# Designing a minibinder for a loop and strand edge of a DUF58 protein

A methionine in one of the target's loops marks this site, with side chains from two binder helices gathered around it. The target is a DUF58 domain-containing protein from Paenibacillaceae, and the binder is a 78-residue minibinder. Every structure here, and every verdict on whether binding rises, falls or holds, is computed rather than measured.

Target: MSLHGALLIAAAAAAGQGLLFSRFNLRRLTYERRWSTRTCYPGEEIELVESIENRKALPVPWLRLESLLHGSLQFRRQFNLQVSGGEHYQNHRSFFSLMPFTRIIRRHKVVPLKRGCYRLSSASLTAGDVLGLLHTTRQLELGAELLVYPEPLPAGALDRPGQHFQGDLTVRRWMIDDPFLTAGTREYQAGDPLRRVNWMASARTGSLQVHRHEYTAERRLMVYLNVEDHEGMWDQVNRPQLIEWGISAAAELFRQAAEAGMEAGFGSNAGSVDSPKTPTRTGLQGGAGQHEALLDTLARLVLELSIPFDAFLEEEADRLQDGPRLDILLITAFVSAKMAGPLDRLRSQGHTVDLLTIPSEEDVSL

Starting design: DDYDDDYEYVGILSGEDGDYEVYVNKNEDDYLENFRKIYLKLFKKAVKKGMSQKDLYIFSISYLFLLFFYLIKKFLRR

Structure prediction before any mutation:
């Protein structure tokens, strides 16, 4: 065999294998990504689970995965950081080979550091041939979403009288009282659920006793959060730690409202991940499903101004004027003269309106 | 979620990015059943003896050579 003939055969073999893999490399190749949980709190360790599967008889000799993740997600490895839109991102890059009909699963330990809604927008999957001559790339749209709930406030952060609350605060009263302890007990009556029986009191008195829950007033909590950290805010939150404290305060209030059996709802002039230029609103409902929905809503908030808070309150006054009486709590870093009109309207409609002022910057380290 | 129980756990591969769990499909729908059985046995042994992710690239090349010669041998026996 001549040297020229040998070189032609080698070139044909190299081209042939290159064409084979470029045609088939990404066929029947799947990549999936999921979080180990749907929700978590900041500082909790969770897993990002990746699954790559080759469903064909042809091996994938060389495969590269590239993806971009938010910088507030703490991994055990150090990654290259990128900045986009004032946010830090990390570029994850992995290489591997896949045998025929093989699935590979890898689990990354992750600690989210900040509240938010973290989505993977895309990832790119590049496969090469044995010799590295030809590459094929596929973009993947990934739907993995993680909700990181607001950081819990320290115990008792909302319990200090007069520090944060103003006015005649109906909300503050129920926050510190257990309805069952306040109401005492009464004799069992037909129709009382057995789960409400106070067995200690029943044993002491010699007759069935039930917890006496005071249901004399409809208790409906509406929490409104002002995303503005100062009066005259144009477009950017300058002190996000203040607003994050307000979000954590709302979460604590919703926890207490759920324990008290109250209906609760949320509104804000902050947008959400899906609608950053539109005010955020939830329904007013009770129960564990509503509590979860409220926390999900708080996780999805973005610190972007949709409309000024006074305008938001005017919209709420219009929306609520024919509705049931609410206990309204405003969470705000400041009070402006522009808010007086809408607050007076809400009070004239029969609502209780209280203010929770966000503490100074040194007290809101979140 | 329903994980597909068509897959068999084989072992762990080490790589630069961390460890990978390896699974192999128990169900085969090809004319290469005898070749795959022999190859799967070799692959399982290699993983258990401490195959790395880098070694898997070399193993994939070996698979291609063995498959090529198997097909040629099968063709010539006709």
């Amino acid at each position: 065999m001549s040297l020229h003939g040998a070189l032609l055969i080698a070139a044909a073999a190299a081209a042939g294998q290159g064409l084979l893999f470029s045609r088939f490399n990404l066929r029947r190749l799947t990549y999936e990504r999921r979080w180990s949980t749907r929700t978590c709190y900041p500082g909790e360790e969770i897993e990002l689970v990746e699954s790559i599967e080759n469903r064909k008889a042809l091996p994938v000799p060389w495969l590269r995965l590239e993806s971009l993740l938010h910088g507030s997600l703490q991994f055990r490895r150090q990654f290259n950081l990128q900045v986009s839109g004032g946010e830090h991102y990390q570029n994850h890059r992995s290489f591997f080979s896949l045998m025929p009909f093989t699935r590979i699963i890898r689990r990354h330990k992750v600690v989210p550091l900040k509240r938010g809604c973290y989505r993977l927008s895309s990832a790119s999957l590049t496969a090469g041939d044995v010799l590295g001559l030809l590459h094929t790339t596929r973009q993947l749209e990934l739907g993995a979403e993680l909700l990181v709930y607001p950081e819990p406030l320290p115990a008792g952060a909302l319990d200090r009288p007069g520090q944060h609350f103003q006015g005649d605060l109906t909300v503050r009263r129920w926050m510190i009282d257990d309805p069952f302890l306040t109401a005492g007990t009464r004799e069992y009556q037909a129709g009382d659920p057995l789960r409400r029986v106070n067995w200690m009191a029943s044993a002491r008195t010699g007759s069935l006793q039930v917890h006496r829950h005071e249901y004399t007033a409809e208790r409906r909590l509406m929490v409104y959060l002002n995303v503005e950290d100062h009066e005259g805010m144009w477009d950017q939150v300058n002190r996000p730690q203040l607003i994050e404290w307000g979000i954590s305060a709302a979460a604590e209030l919703f926890r207490q409202a759920a324990e008290a059996g109250m209906e609760a709802g949320f509104g804000s002039n902050a947008g959400s991940v899906d609608s950053p230029k539109t005010p955020t609103r939830t329904g007013l409902q009770g129960g564990a499903g509503q509590h979860e929905a409220l926390l999900d809503t708080l996780a999805r908030l973005v610190l972007e101004l949709s409309i000024p808070f006074d305008a938001f309150l005017e919209e709420e006054a219009d929306r609520l004027q024919d509705g049931p009486r609410l206990d309204i709590l405003l969470i705000t870093a400041f009070v402006s003269a522009k808010m007086a009109g809408p607050l007076d309207r809400l009070r004239s409609q029969g609502h209780t309106v209280d203010l929770l002022t966000i503490p100074s910057e040194e007290d809101v380290s979140l | 979620d329903d994980y597909d129980d068509d897959y068999e756990y084989v072992g762990i591969l080490s790589g630069e990015d961390g460890d990978y769990e390896v699974y192999v499909n128990k169900n085969e729908d090809d004319y290469l059943e005898n070749f795959r059985k022999i190859y799967l046995k070799l692959f399982k042994k290699a993983v258990k003896k401490g195959m790395s992710q880098k070694d898997l690239y070399i193993f994939s090349i070996s698979y291609l050579f063995l498959l090529f010669f198997y097909l040629i041998k099968k063709f010539l026996r006709r």

That methionine is M99. Nearby, the binder's second strand pairs with target F101, R103 and I105 through backbone hydrogen bonds, while its second helix covers target P59 and P61. Each step mutates the working design, meaning the best one so far. Mutations always refer to the binder.

## The strand edge and its flanks

Step 1 is E21I, in the second strand. The glutamate lies against target I105 and forms a salt bridge with R107. The variant is predicted to bind about as well, so E21 stays. Isoleucine keeps only the backbone hydrogen bond to I105, which suggests the side-chain contacts are dispensable.

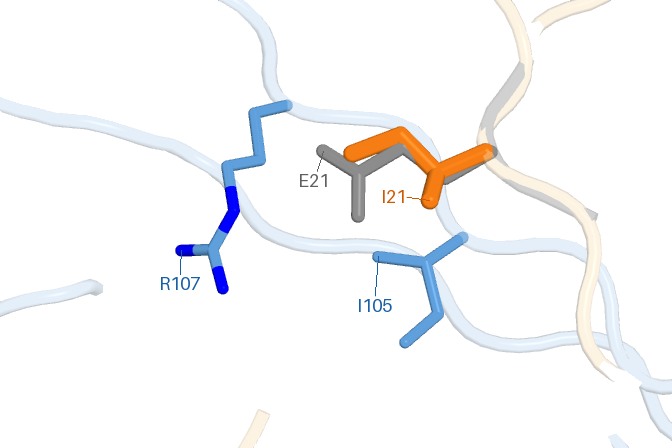
E21I beside target I105 and R107, with the old side chain gray, the new one orange and target residues blue. Here and below, any dashes link polar atoms that lie close in one sampled model; the description keeps to bonds found in a majority of the models.

Step 2 is D17S+R36L+Y57E. Loop residue D17 hydrogen-bonds to target S94 and pairs with R106. From the helices, R36 meets target F101, and Y57 meets target P61 and the V130 backbone. In silico, affinity declines steeply, and the set is dropped. No reliable pose emerges. Putting a charge on a nonpolar patch at 57 may hurt, but nothing isolates it.

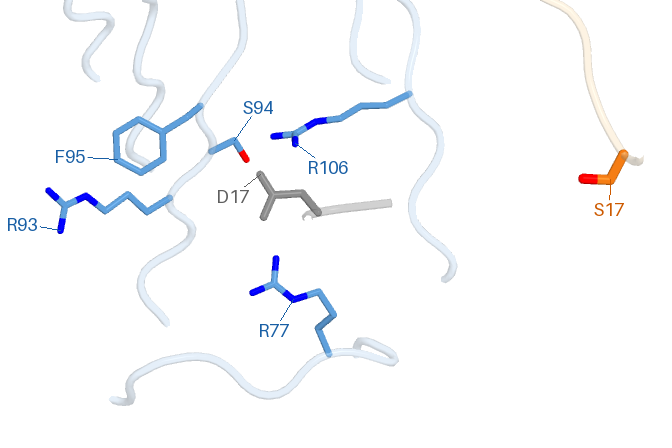
D17S overlaid on the earlier pose, near target S94 and R106.

Step 3 is E21L+Y63V. E21 faces target I105 and R107, while Y63 in the second helix nestles among target P59, M99 and P100 and hydrogen-bonds to the A57 backbone. With this pair, modelled association seems to deteriorate sharply, and neither is kept. The binder cannot be placed with confidence. Since 21 tolerates isoleucine, I suspect the lost tyrosine, though that is untested alone.

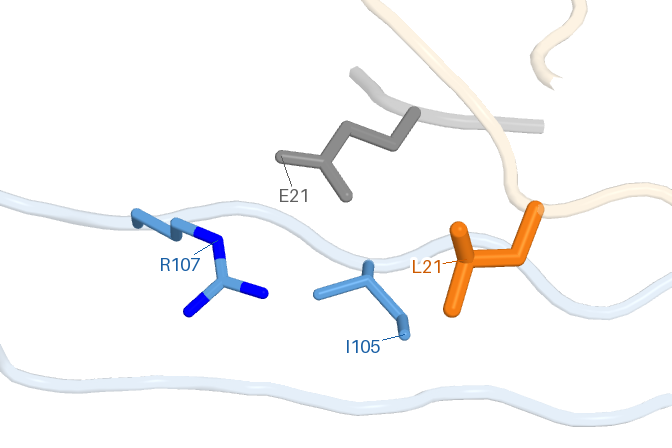
E21L overlaid on the earlier pose, beside target I105 and R107.

## The proline patch and the surface around F101

Step 4 is E16K+S60T+L64Q. Loop residue E16 grazes target R77. In the second helix, S60 touches target P59, and L64 touches target F21 and P59. The variant is predicted to bind better and becomes the working design.

K16 has no lasting partner, T60 sits against target P61 and M99, and Q64 adds P61 to the leucine's contacts. Elsewhere, binder F43, Q53 and F68 gain target T102, the F95 backbone and Q17, respectively, while Y39 and L56 leave target M99 and Q53 leaves F96. Threonine's extra methyl may help seat the helix, but the credit belongs to the set.

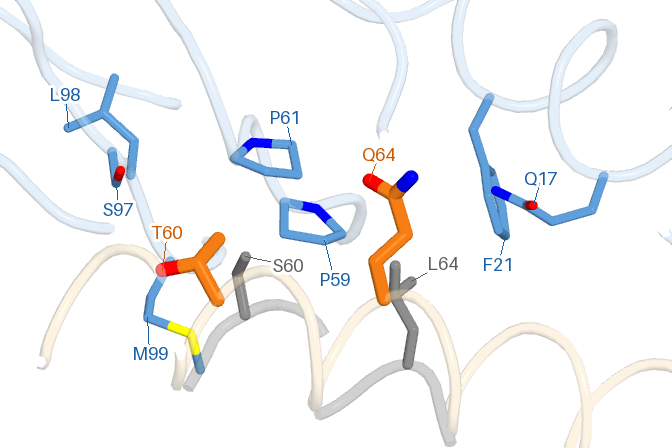
S60T and L64Q among target F21, P59, P61 and M99.

Step 5 is E28A, at a loop position with no persistent target contact. In silico, affinity improves over the working design, and the mutation is carried forward. Alanine rests on target F101, whose ring probably suits a small nonpolar neighbour better than a carboxylate.

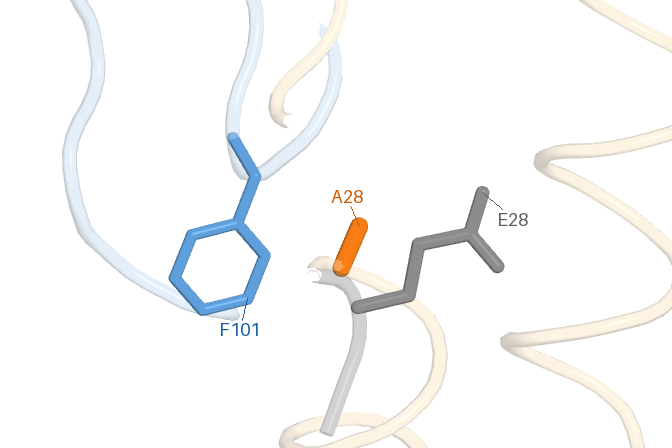
E28A next to target F101.

Step 6 is E21W+V22D+A28W. E21 holds the target's I105 backbone and R107, its strand neighbour V22 skims target T102 and R103, and A28 touches target F101. With these, computed association seems to deteriorate badly, so they are discarded. There is no dependable pose to inspect. Aspartate is a poor strand former and tryptophan could crowd either position, so several causes are plausible.

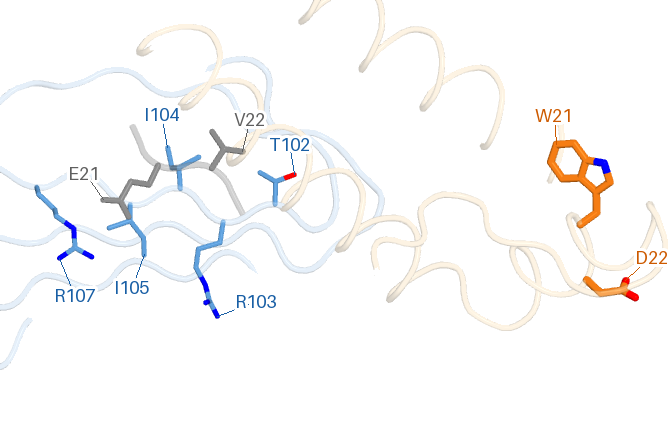
E21W and V22D overlaid on the earlier pose, along target T102 to I105 and R107.

Step 7 is V24L+Y31W+T60D. Strand residue V24 brushes target F101 and T102, loop residue Y31 leans on F101, and T60 contacts target P61 and M99. The variant is predicted to bind far worse and is set aside. Its placement is uncertain. Burying an acid against proline and methionine should be costly, although the two larger side chains may contribute.

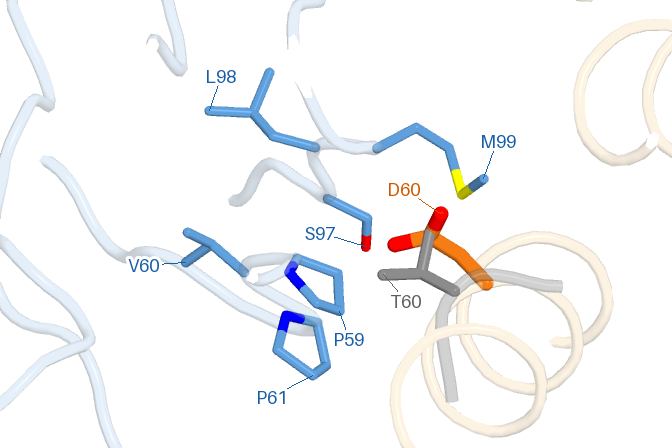
T60D overlaid on the earlier pose, near target P59, P61 and M99.

Step 8 is T60G alone, changing that same contact with target P61 and M99. In silico, affinity declines relative to the working design, which keeps threonine. Glycine hardly reaches the patch, and binder Q64 and F68 lose target P59 and L20, respectively. A side chain here probably fills space and steadies the helix.

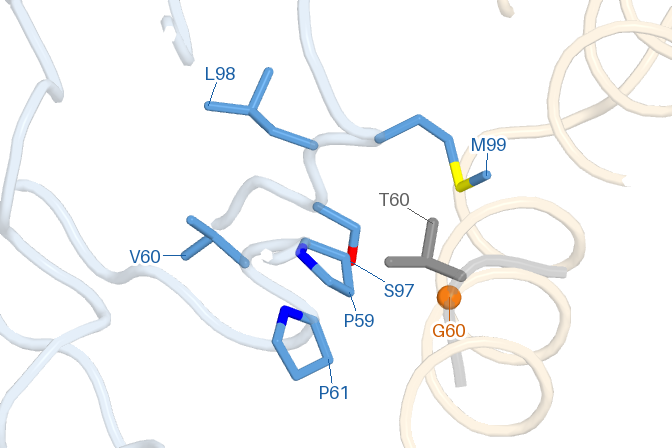
T60G facing target P59, P61 and M99.

## The rim of the site

Step 9 is R36E+L66K. R36 in the first helix now only grazes target A57, and L66 in the second has no regular target partner. With this pair, modelled association seems to improve, and both join the working design. E36 still only grazes A57, K66 finds no partner, and binder E21 regains side-chain contact with target I105. These contacts do not really explain the gain.

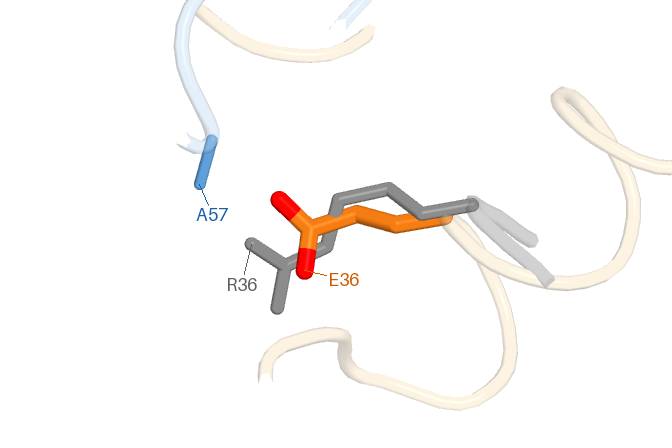
R36E near target A57.

Step 10 is Y57F, where the tyrosine now lies against target P61 and W62. The variant is expected to bind about as well, so Y57 remains. Phenylalanine keeps both contacts, implying that the hydroxyl adds little.

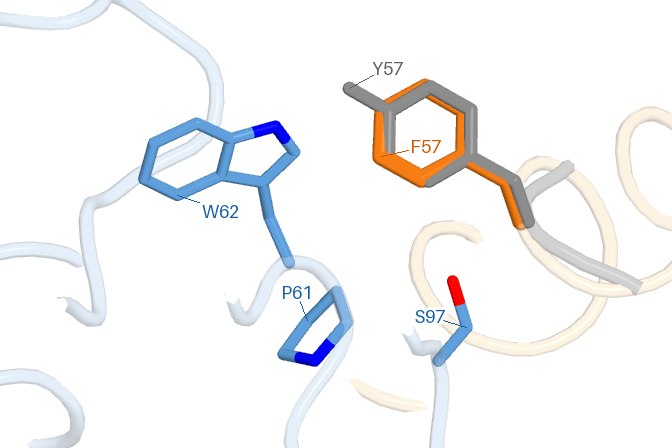
Y57F beside target P61, W62 and S97.

Step 11 is D17N, at the loop's salt bridge to target R106. In silico, affinity is on par with the working design, which is unchanged. Asparagine contacts target F79 and N80 instead, pairing backbones with N80. Binder Y20 also hydrogen-bonds to N80, while Q53 loses its bond to target F95. The gains and losses may simply cancel.

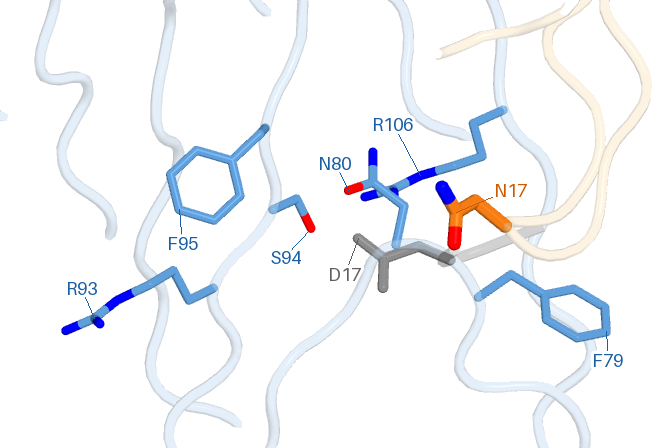
D17N with target F79, N80 and R106.

Step 12 is Y7D, in the first strand. The tyrosine hydrogen-bonds to target E53 and lies across E53 and R103. With Y7D, computed association seems to deteriorate severely, so Y7 stays. No trustworthy pose results. Aspartate likely both forfeits the ring's packing and brings a negative charge toward E53.

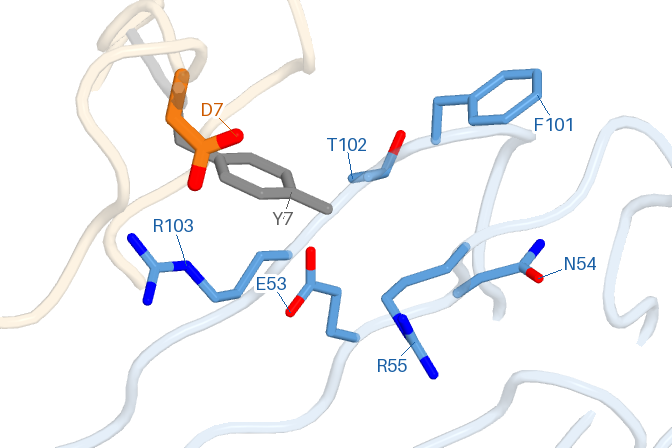
Y7D overlaid on the earlier pose, near target E53 and R103.

## The helical face

Step 13 is F43Y+T60L. F43 in the first helix touches target M99 and T102, and T60 touches target P61 and M99. The variant is predicted to bind about as well and is not adopted. Y43 keeps only M99, L60 keeps both partners, and binder Q64 gains target V130. The salt bridge from D17, the packing of E21 and the hydrogen bond from Q53 are lost. Position 60 apparently has room for leucine, at least in this combination.

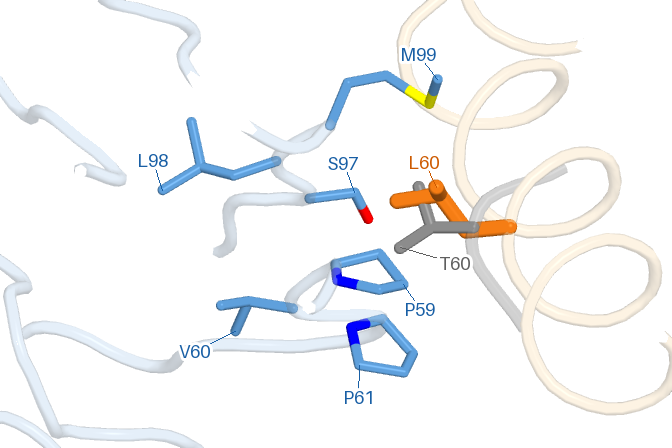
T60L among target P59, P61 and M99.

Step 14 is F68L, in the second helix, where the ring covers G16, Q17, L20 and F21 on a target helix. In silico, affinity is level with the working design, and F68 is retained. Leucine merely brushes F21, so this extensive-looking contact probably contributes little.

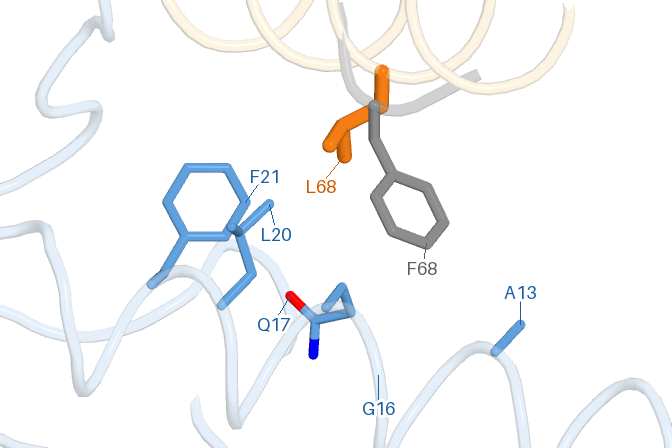
F68L opposite target G16, Q17, L20 and F21.

## The N-terminus and the pairing strand

Step 15 is D2E+V22I. D2 has no stable target contact, and V22 lightly touches target T102 and R103. With this pair, modelled association seems to deteriorate greatly, and both are dropped.

E2 grazes target R34, I22 skims target T102 through I104, and the pose shifts. Binder L32 loses target A57 and F101, F43 trades target M99 for I104, and Y39 picks up M99 and the S97 backbone. Extra bulk at 22 may displace the binder, but the two mutations are not separated.

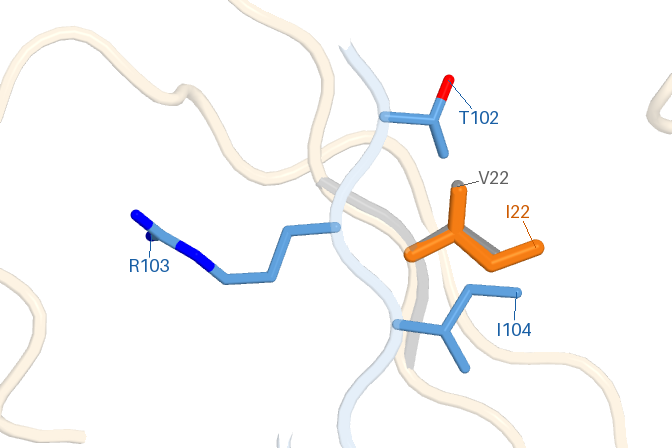
V22I beside target T102, R103 and I104.

Step 16 is D1E, at a terminal residue without a consistent target contact. The variant is predicted to bind about as well, so D1 stays. Glutamate finds no steady partner either, as one might expect at a loose chain end.

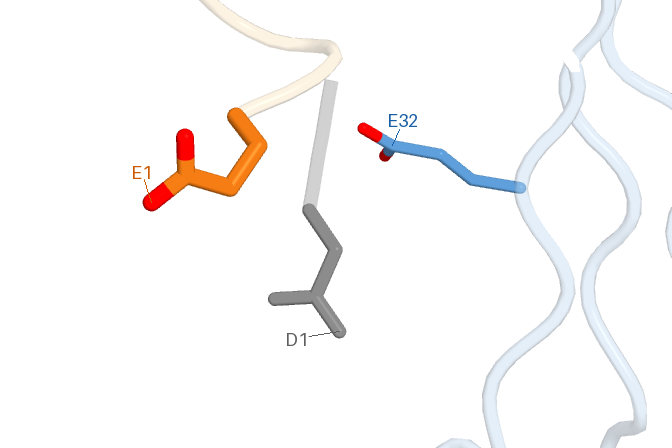
D1E near target E32, with the old binder overlaid on the new pose.

## What this target wants

The best design overall comes from step 9 and carries E16K+E28A+R36E+S60T+L64Q+L66K. It is predicted to bind far better than the start, with a confidently modelled interface.

Final design: DDYDDDYEYVGILSGKDGDYEVYVNKNADDYLENFEKIYLKLFKKAVKKGMSQKDLYIFTISYQFKLFFYLIKKFLRR

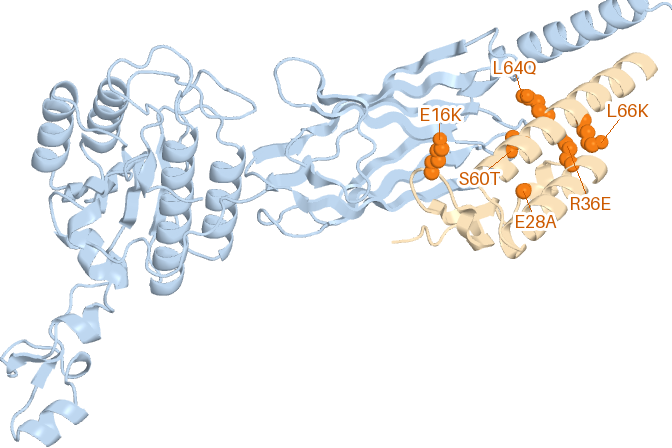
The final complex, with the target pale blue, the binder pale orange and side chains that differ from the start as orange spheres.

The predictions favor a binder strand that pairs with the target's edge through positions 21, 23 and 25, with tyrosine at 7 reaching target E53 and R103. Around target F101, they favor a small nonpolar residue at 28 alongside Y31 and L32. Over target M99 and the prolines, the best model places aromatics at 43, 57, 59 and 63, glutamine at 64, and an uncharged, space-filling side chain such as threonine at 60. The salt bridges from 17 and 21, the hydroxyl at 57 and the ring at 68 each look negotiable.

The predictions argue most directly against aspartate at 7 and glycine at 60. Acids at 57 or 60, a small residue at 63 and replacements for V22 also look risky, though that evidence comes only from combined mutations.